Biochemist: The target is pyridoxamine 5-phosphate oxidase from Opitutae, possibly just one domain of it. Where does our 72-residue minibinder sit?

Target: MTENKDTIPQSAHTGYASLLSGFQSIQLGTVSANGTPEASYAPAVLTESRDFYVHVSELSAHTANLRDTQKASVLLIEDEETCEQIFARKRVTYACDTAEVERDSAEWKDAMERFSEKFGGIMNHLKGMQDFHLIRLSPKSGRLVVGFGQAYDISGEQMETLSHVRGFNGKGHRNEPATAHAK

Starting binder: HESPADRARRRRGKRLLLELRRSMRAAGSSPEDVQMAFDYIVLHFPPLAAFAARLLEKYKAGDDTDDDDLDD

Structure prediction before any mutation:
Amino acid sequence: MTENKDTIPQSAHTGYASLLSGFQSIQLGTVSANGTPEASYAPAVLTESRDFYVHVSELSAHTANLRDTQKASVLLIEDEETCEQIFARKRVTYACDTAEVERDSAEWKDAMERFSEKFGGIMNHLKGMQDFHLIRLSPKSGRLVVGFGQAYDISGEQMETLSHVRGFNGKGHRNEPATAHAK
Amino acid sequence: HESPADRARRRRGKRLLLELRRSMRAAGSSPEDVQMAFDYIVLHFPPLAAFAARLLEKYKAGDDTDDDDLDD
Repeated sequence: MTENKDTIPQSAHTGYASLLSGFQSIQLGTVSANGTPEASYAPAVLTESRDFYVHVSELSAHTANLRDTQKASVLLIEDEETCEQIFARKRVTYACDTAEVERDSAEWKDAMERFSEKFGGIMNHLKGMQDFHLIRLSPKSGRLVVGFGQAYDISGEQMETLSHVRGFNGKGHRNEPATAHAK
Repeated sequence: HESPADRARRRRGKRLLLELRRSMRAAGSSPEDVQMAFDYIVLHFPPLAAFAARLLEKYKAGDDTDDDDLDD
């Protein structure tokens, strides 16, 4: 993983990794073909290529939205009850392209195996149901927040690069010690 | 009042729950596992809740007879 700036704090990298490894579901922002927004969530897996997969039923509006518009926003956010500061909850937001994964393709089989490993035996029952669709969500850009004044843009082919949010004139922030939130 | 689209969705959801019940019965799934799976489906379309609850009670009782409500 390459750093985009000379001194991205390790706490930012650690916080990012923690959010990506600790989730069971993702929060979704989707839009219908008619422009109606939908807030929802779905159980998800994340692969080494930094793609998310959801296995979603035609019963829900987000399934049609993901298939019809091929776009989604993904939110991973720490729980309110365990957060240190409600105004700065640790979170990742991604802007994603989406695509349906063909049933019984190599990609489909790999993702469904990961779903079974992560979520257990219920997946053996769900994966055979034609009503469910496997959707790949591919992040194109993102933002990480790990605390006050600790916001970073996420970029790179595997969403591996953190950079300080750019200032007015396009100059990078001077790197500050991990005590940036000290008062 | 239920729209034609929601009526079609409800009918599809009922068939999905019946398919899930059959699959889980064949696997010998516990009532607790069946309840969790049914609750998951109901989250996708909450109007299924009454049907799912009735189907779960039949599962607990060992009653796998088809439900006439499917045609609603």

Structural biologist: Its first two helices lie across the target's loops around Leu59 and Met129, the helix carrying Ile122, His125 and Leu126, and strand residues including Pro43 and Phe132. All structures and binding outcomes here are computed from models, not measured.

Biochemist: The first candidate changes binder Leu55, which has no steady target contact in helix 3. What does Leu55Val do?

Structural biologist: The predicted effect is about neutral, so the baseline, our best design so far, stays. Valine makes no steady contact either.

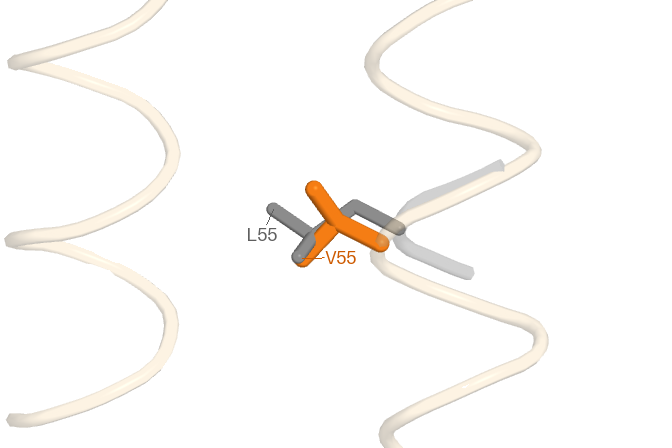
Leu55Val, with no target residue nearby; close-ups show old side chains gray, new ones orange and target residues blue. The close-ups each come from a single predicted structure, whose polar contacts are dashed; only those that persist from model to model count as bonds in the text.

Biochemist: In helix 2, Met36 rests on target Ile122, and Tyr40 on target Pro43, Leu126 and Phe132. What about Met36Tyr with Tyr40Ile?

Structural biologist: The pair underperforms in silico. Tyr36 keeps its partner, but Ile40 only grazes Ile122, probably lacking the reach to fill the ring's hydrophobic site.

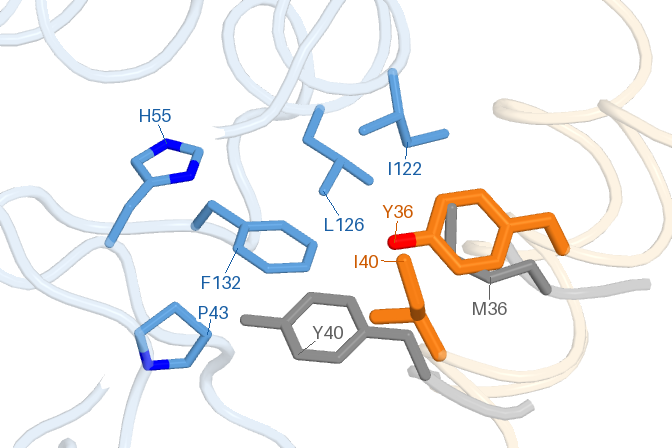
Tyr40Ile and Met36Tyr near target Pro43, Ile122, Leu126 and Phe132.

Biochemist: Arg9 in helix 1 leans on target Leu59, and loop residue Ser29 brushes target His125. Arg9Glu with Ser29Ala?

Structural biologist: That is a poorer predicted binder. Glu9 still meets Leu59, while Ala29 has no steady contact. A negative charge near target Glu58 may be unfavorable, though the changes aren't separated.

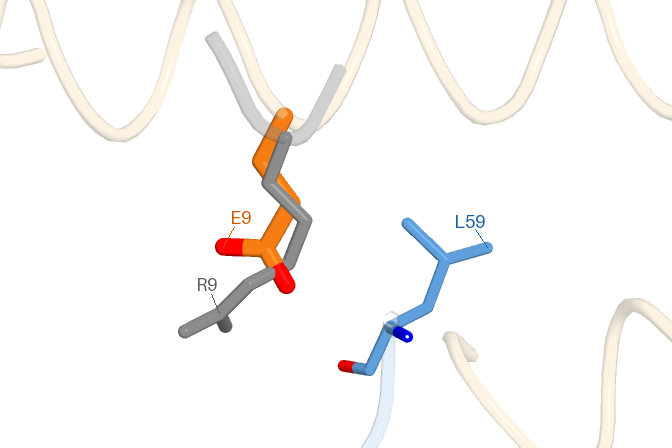
Arg9Glu beside target Leu59.

Biochemist: Leu20Ala with Tyr40Gln alters the helix 1 leucine on target Met129 and the tyrosine on Pro43, Leu126 and Phe132. The result?

Structural biologist: The predicted effect is negative. Ala20 hardly reaches Met129, and Gln40 keeps only Leu126. Both changes likely leave greasy surface less covered.

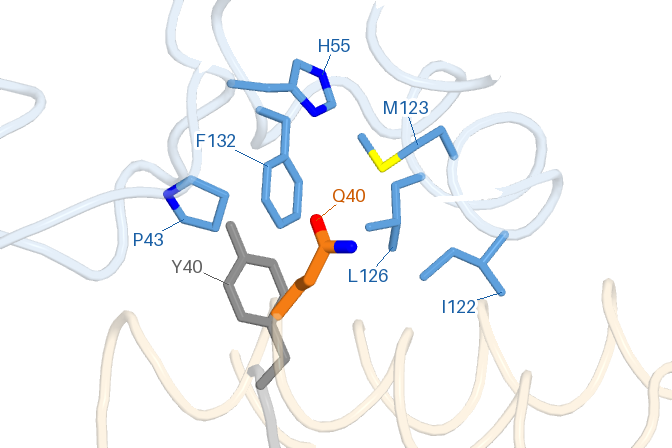
Tyr40Gln near target Pro43, Leu126 and Phe132.

Biochemist: Arg12 in helix 1 forms a salt bridge with target Glu58 and touches Leu59. How does Arg12Lys fare?

Structural biologist: It outperforms in silico and becomes the baseline. Lysine keeps both contacts and adds a bridge to target Asp131, apparently placing its charge between the two acids. Binder Tyr40 also gains a hydrogen bond to the target's His55 backbone, though binder Leu16 leaves Phe132.

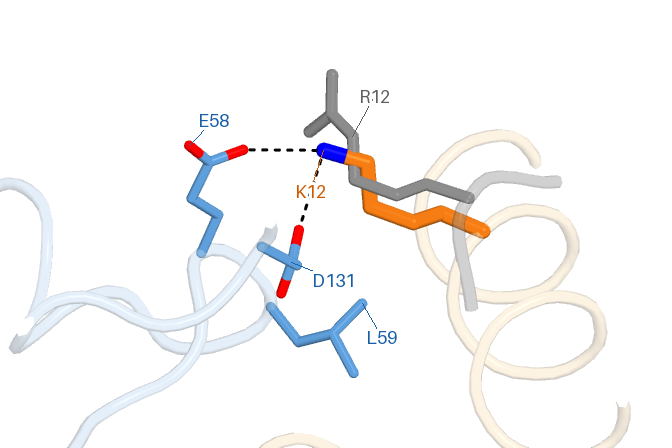
Arg12Lys with target Glu58, Leu59 and Asp131.

Biochemist: Gly13 in helix 1 skims target Leu59, while Tyr40 now contacts target Pro43, His55, Met123, Leu126 and Phe132. Gly13Ala with Tyr40Lys?

Structural biologist: The predicted effect is strongly negative. Ala13 settles against Leu59, but Lys40 holds no steady contact. The hydrophobic site presumably suits a charged amine badly.

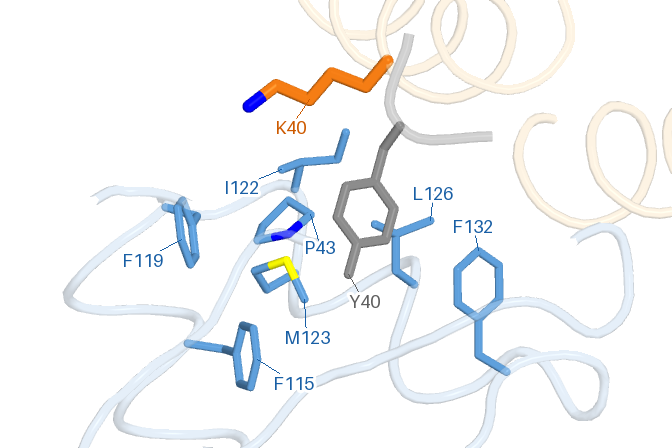
Tyr40Lys near target Pro43, Met123, Leu126 and Phe132.

Biochemist: Leu16 in helix 1 touches target Leu59, Met129 and Asp131; Asp33 in helix 2 touches target Ile122. Leu16Phe with Asp33Gly?

Structural biologist: This candidate is a far poorer predicted binder, and the model cannot place it reliably. A rigid ring might crowd the site, or glycine might loosen the helix, but both are guesses.

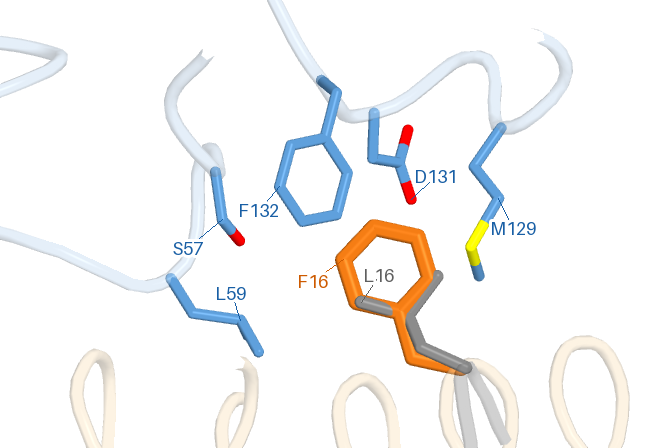
Leu16Phe near target Leu59, Met129, Asp131 and Phe132.

Biochemist: In this baseline, Arg9 both touches target Leu59 and hydrogen-bonds to its backbone. What happens with Arg9Leu?

Structural biologist: It underperforms in silico. Leucine still lies against Leu59, but its side chain cannot donate that hydrogen bond, a plausible cause.

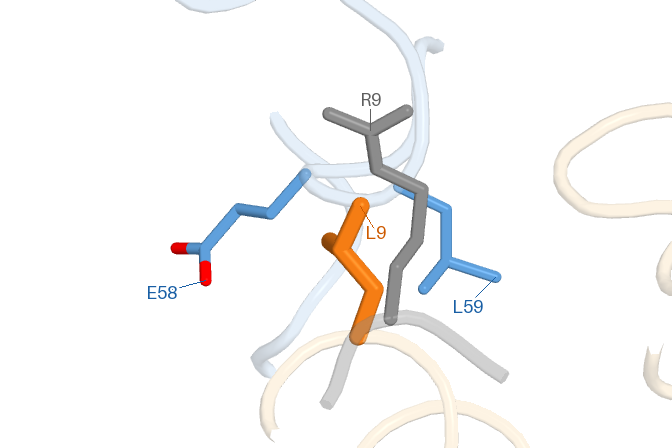
Arg9Leu beside target Glu58 and Leu59.

Biochemist: And Leu48Tyr, at a helix 3 residue that only just reaches target Leu59?

Structural biologist: Predicted binding is much poorer. Tyr48 has no steady target contact, and helix 2 loses contacts with target Ile122, Met123 and Met129. The bulkier ring may disturb the binder's own packing.

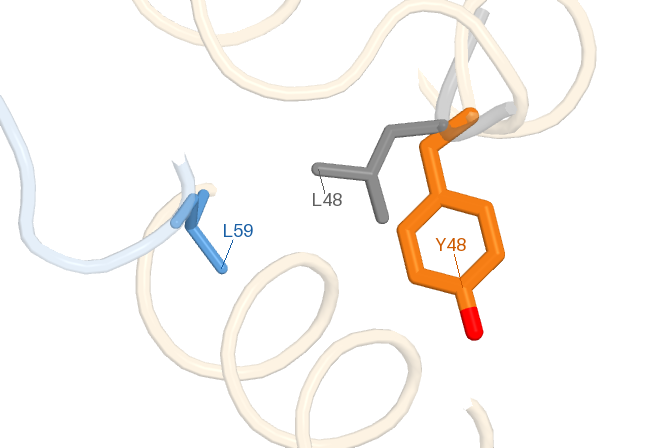
Leu48Tyr near target Leu59.

Biochemist: Lys12 bridges target Glu58 and Asp131, and Met24 in helix 1 covers target Ile122 and His125. Lys12Ile with Met24Thr?

Structural biologist: Together they underperform badly in silico. Ile12 retains only Leu59, and Thr24 only His125. Losing both salt bridges is a likely cost, though threonine may contribute.

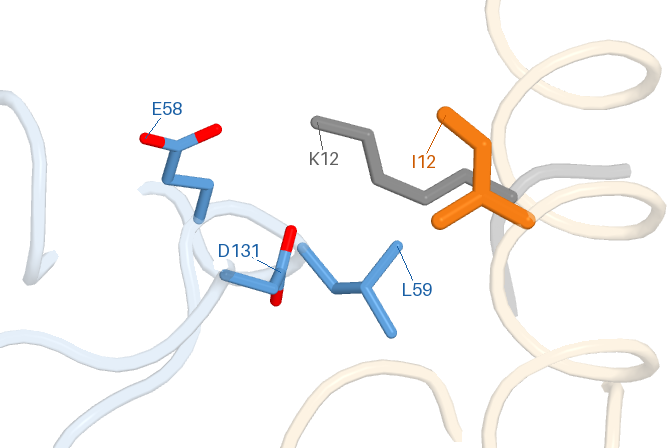
Lys12Ile with target Glu58, Leu59 and Asp131.

Biochemist: In helix 2, Met36 lies on target Ile122, and Ile41 on target Leu126, Met129 and Phe132. Met36Arg with Ile41Val?

Structural biologist: This is a better predicted binder, and both changes enter the baseline. Arg36 keeps Ile122 and hydrogen-bonds to the target's Phe119 backbone, while Val41 keeps only Phe132. Arginine's long stem and polar tip may suit this spot, but neither change is tested alone.

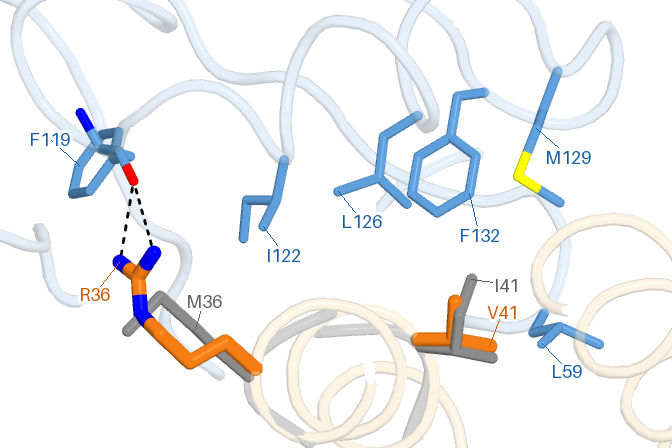
Ile41Val and Met36Arg near target Phe119, Ile122 and Phe132.

Biochemist: Leu20 now spans target His125, Leu126 and Met129, with Met24 also on His125. Leu20Ile with Met24Thr?

Structural biologist: The predicted effect is sharply negative. Thr24 holds His125 but Ile20 loses it, and binder Val41 leaves target Phe132. Two beta-branched side chains may fit this helix poorly. Thr24 also appears alongside Ile12, so it could matter in both candidates.

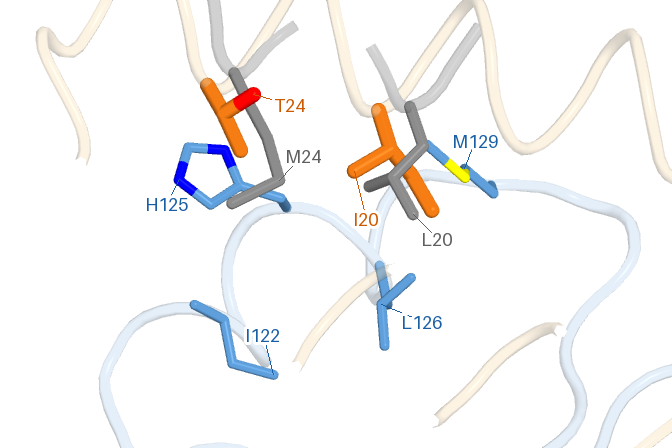
Leu20Ile and Met24Thr near target His125, Leu126 and Met129.

Biochemist: Phe45, in the loop after helix 2, sits against target Leu59. Phe45Ile?

Structural biologist: That gives a poorer predicted binder. Ile45 still touches Leu59, while binder Leu16 no longer does, hinting at a local shift in packing.

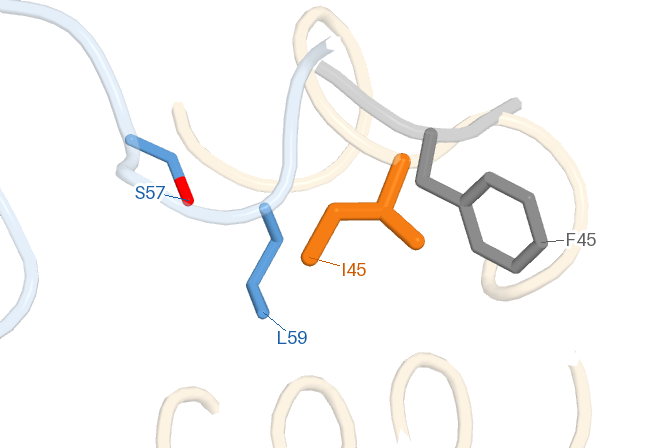
Phe45Ile beside target Ser57 and Leu59.

Biochemist: Glu19 in helix 1 touches target Met129, and Leu20 touches His125, Leu126 and Met129. Glu19Met with Leu20His?

Structural biologist: In silico, the pair underperforms by a wide margin. Met19 has no steady contact. His20 keeps only Met129 of its old partners and hydrogen-bonds to target Asp131, whose bridge to binder Lys12 disappears. Histidine may be competing for that acid.

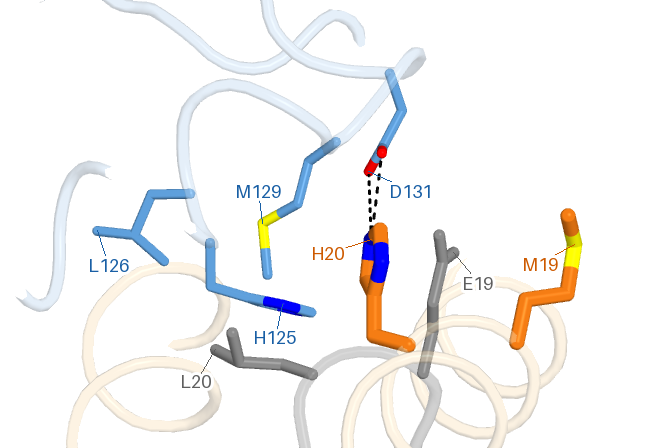
Leu20His and Glu19Met near target Leu126, Met129 and Asp131.

Biochemist: What of Met24Leu with Phe45Asp, at the residues touching target His125 and Leu59, respectively?

Structural biologist: Predicted binding is essentially unchanged, and the baseline stays. Both keep their partners. Position 45 therefore seems not to need a ring, though the contacts don't explain why aspartate is tolerated here and isoleucine isn't.

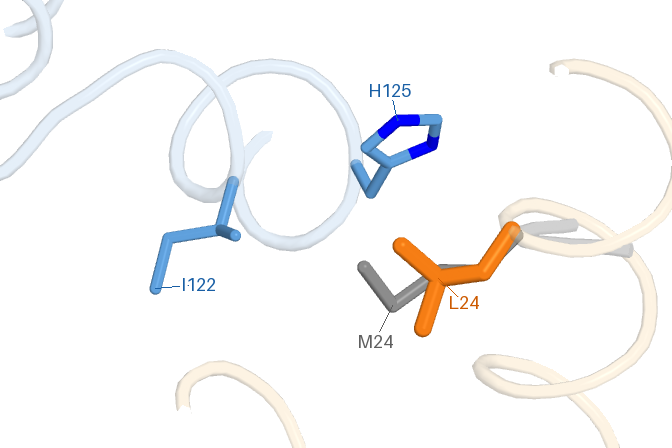
Met24Leu beside target Ile122 and His125.

Biochemist: Leu16 contacts target Leu59, Met129 and Asp131, while Glu32 in helix 2 has no steady partner. Leu16Met with Glu32Ser?

Structural biologist: The predicted effect is positive, and both are carried forward. Met16 keeps those partners and adds target Phe132, perhaps because its flexible, unbranched chain reaches deeper. Ser32 has no steady partner either, but an indirect contribution remains possible.

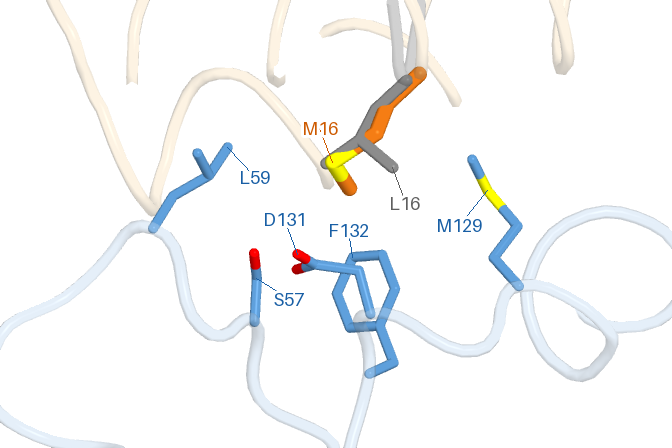
Leu16Met among target Leu59, Met129, Asp131 and Phe132.

Biochemist: Ser23 in helix 1 hydrogen-bonds to target His125, which Met24 also touches. Ser23His with Met24Phe?

Structural biologist: This one is a much poorer predicted binder. The hydrogen bond survives and both rings lie against His125, so the contacts offer little explanation. Crowding is one possibility.

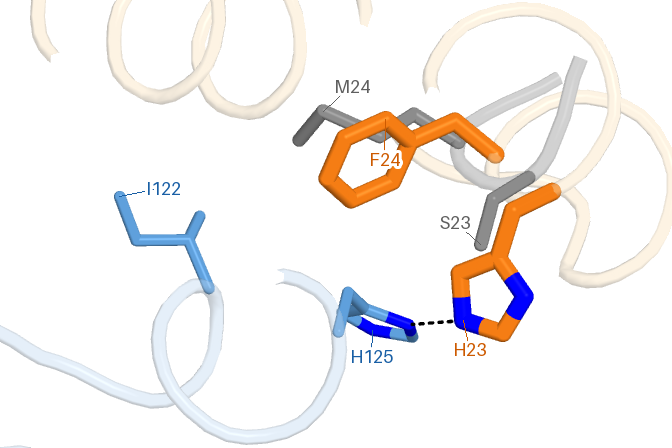
Met24Phe and Ser23His near target Ile122 and His125.

Biochemist: Which design comes out best overall?

Structural biologist: The one carrying Arg12Lys, Leu16Met, Glu32Ser, Met36Arg and Ile41Val. It is a far better predicted binder than the start, with a confidently modelled interface.

Final binder: HESPADRARRRKGKRMLLELRRSMRAAGSSPSDVQRAFDYVVLHFPPLAAFAARLLEKYKAGDDTDDDDLDD

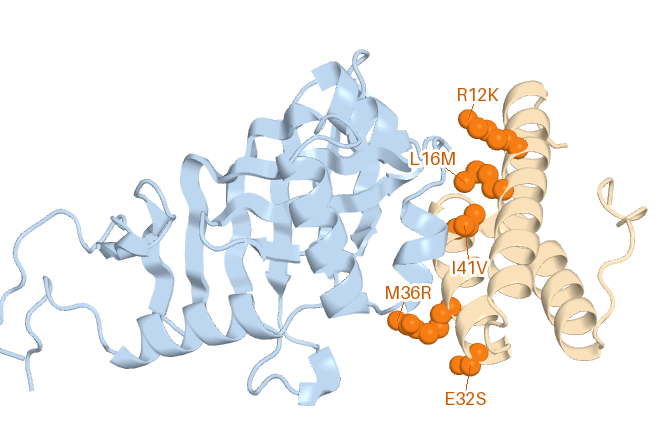
The final complex, with the target pale blue, the binder pale orange and changed side chains as orange spheres.

Biochemist: So what does this target want from a binder?

Structural biologist: The predictions favor a hydrophobic center with well-placed polar groups around it. In the center, binder Tyr40 covers target Pro43, Met123, Leu126 and Phe132 and hydrogen-bonds to His55. Flexible Met16 spans target Leu59, Met129 and Phe132, Leu20 meets His125 and Leu126, and Val41 meets Phe132.

Around them, binder Lys12 pairs with target Glu58 and Asp131, while Arg9 and Arg36 bond to the target backbone at Leu59 and Phe119. Small Ser23 bonds to target His125, and binder His44, never varied, bonds to Ser57 and Ser60.

The predictions disfavor losing the positive side chains at binder positions 9 and 12, replacing Tyr40 or Leu20, putting rings at 16, 23, 24 or 48, and placing threonine at 24 or isoleucine at 45. Most of those warnings come from paired changes, so they are less certain for any single residue.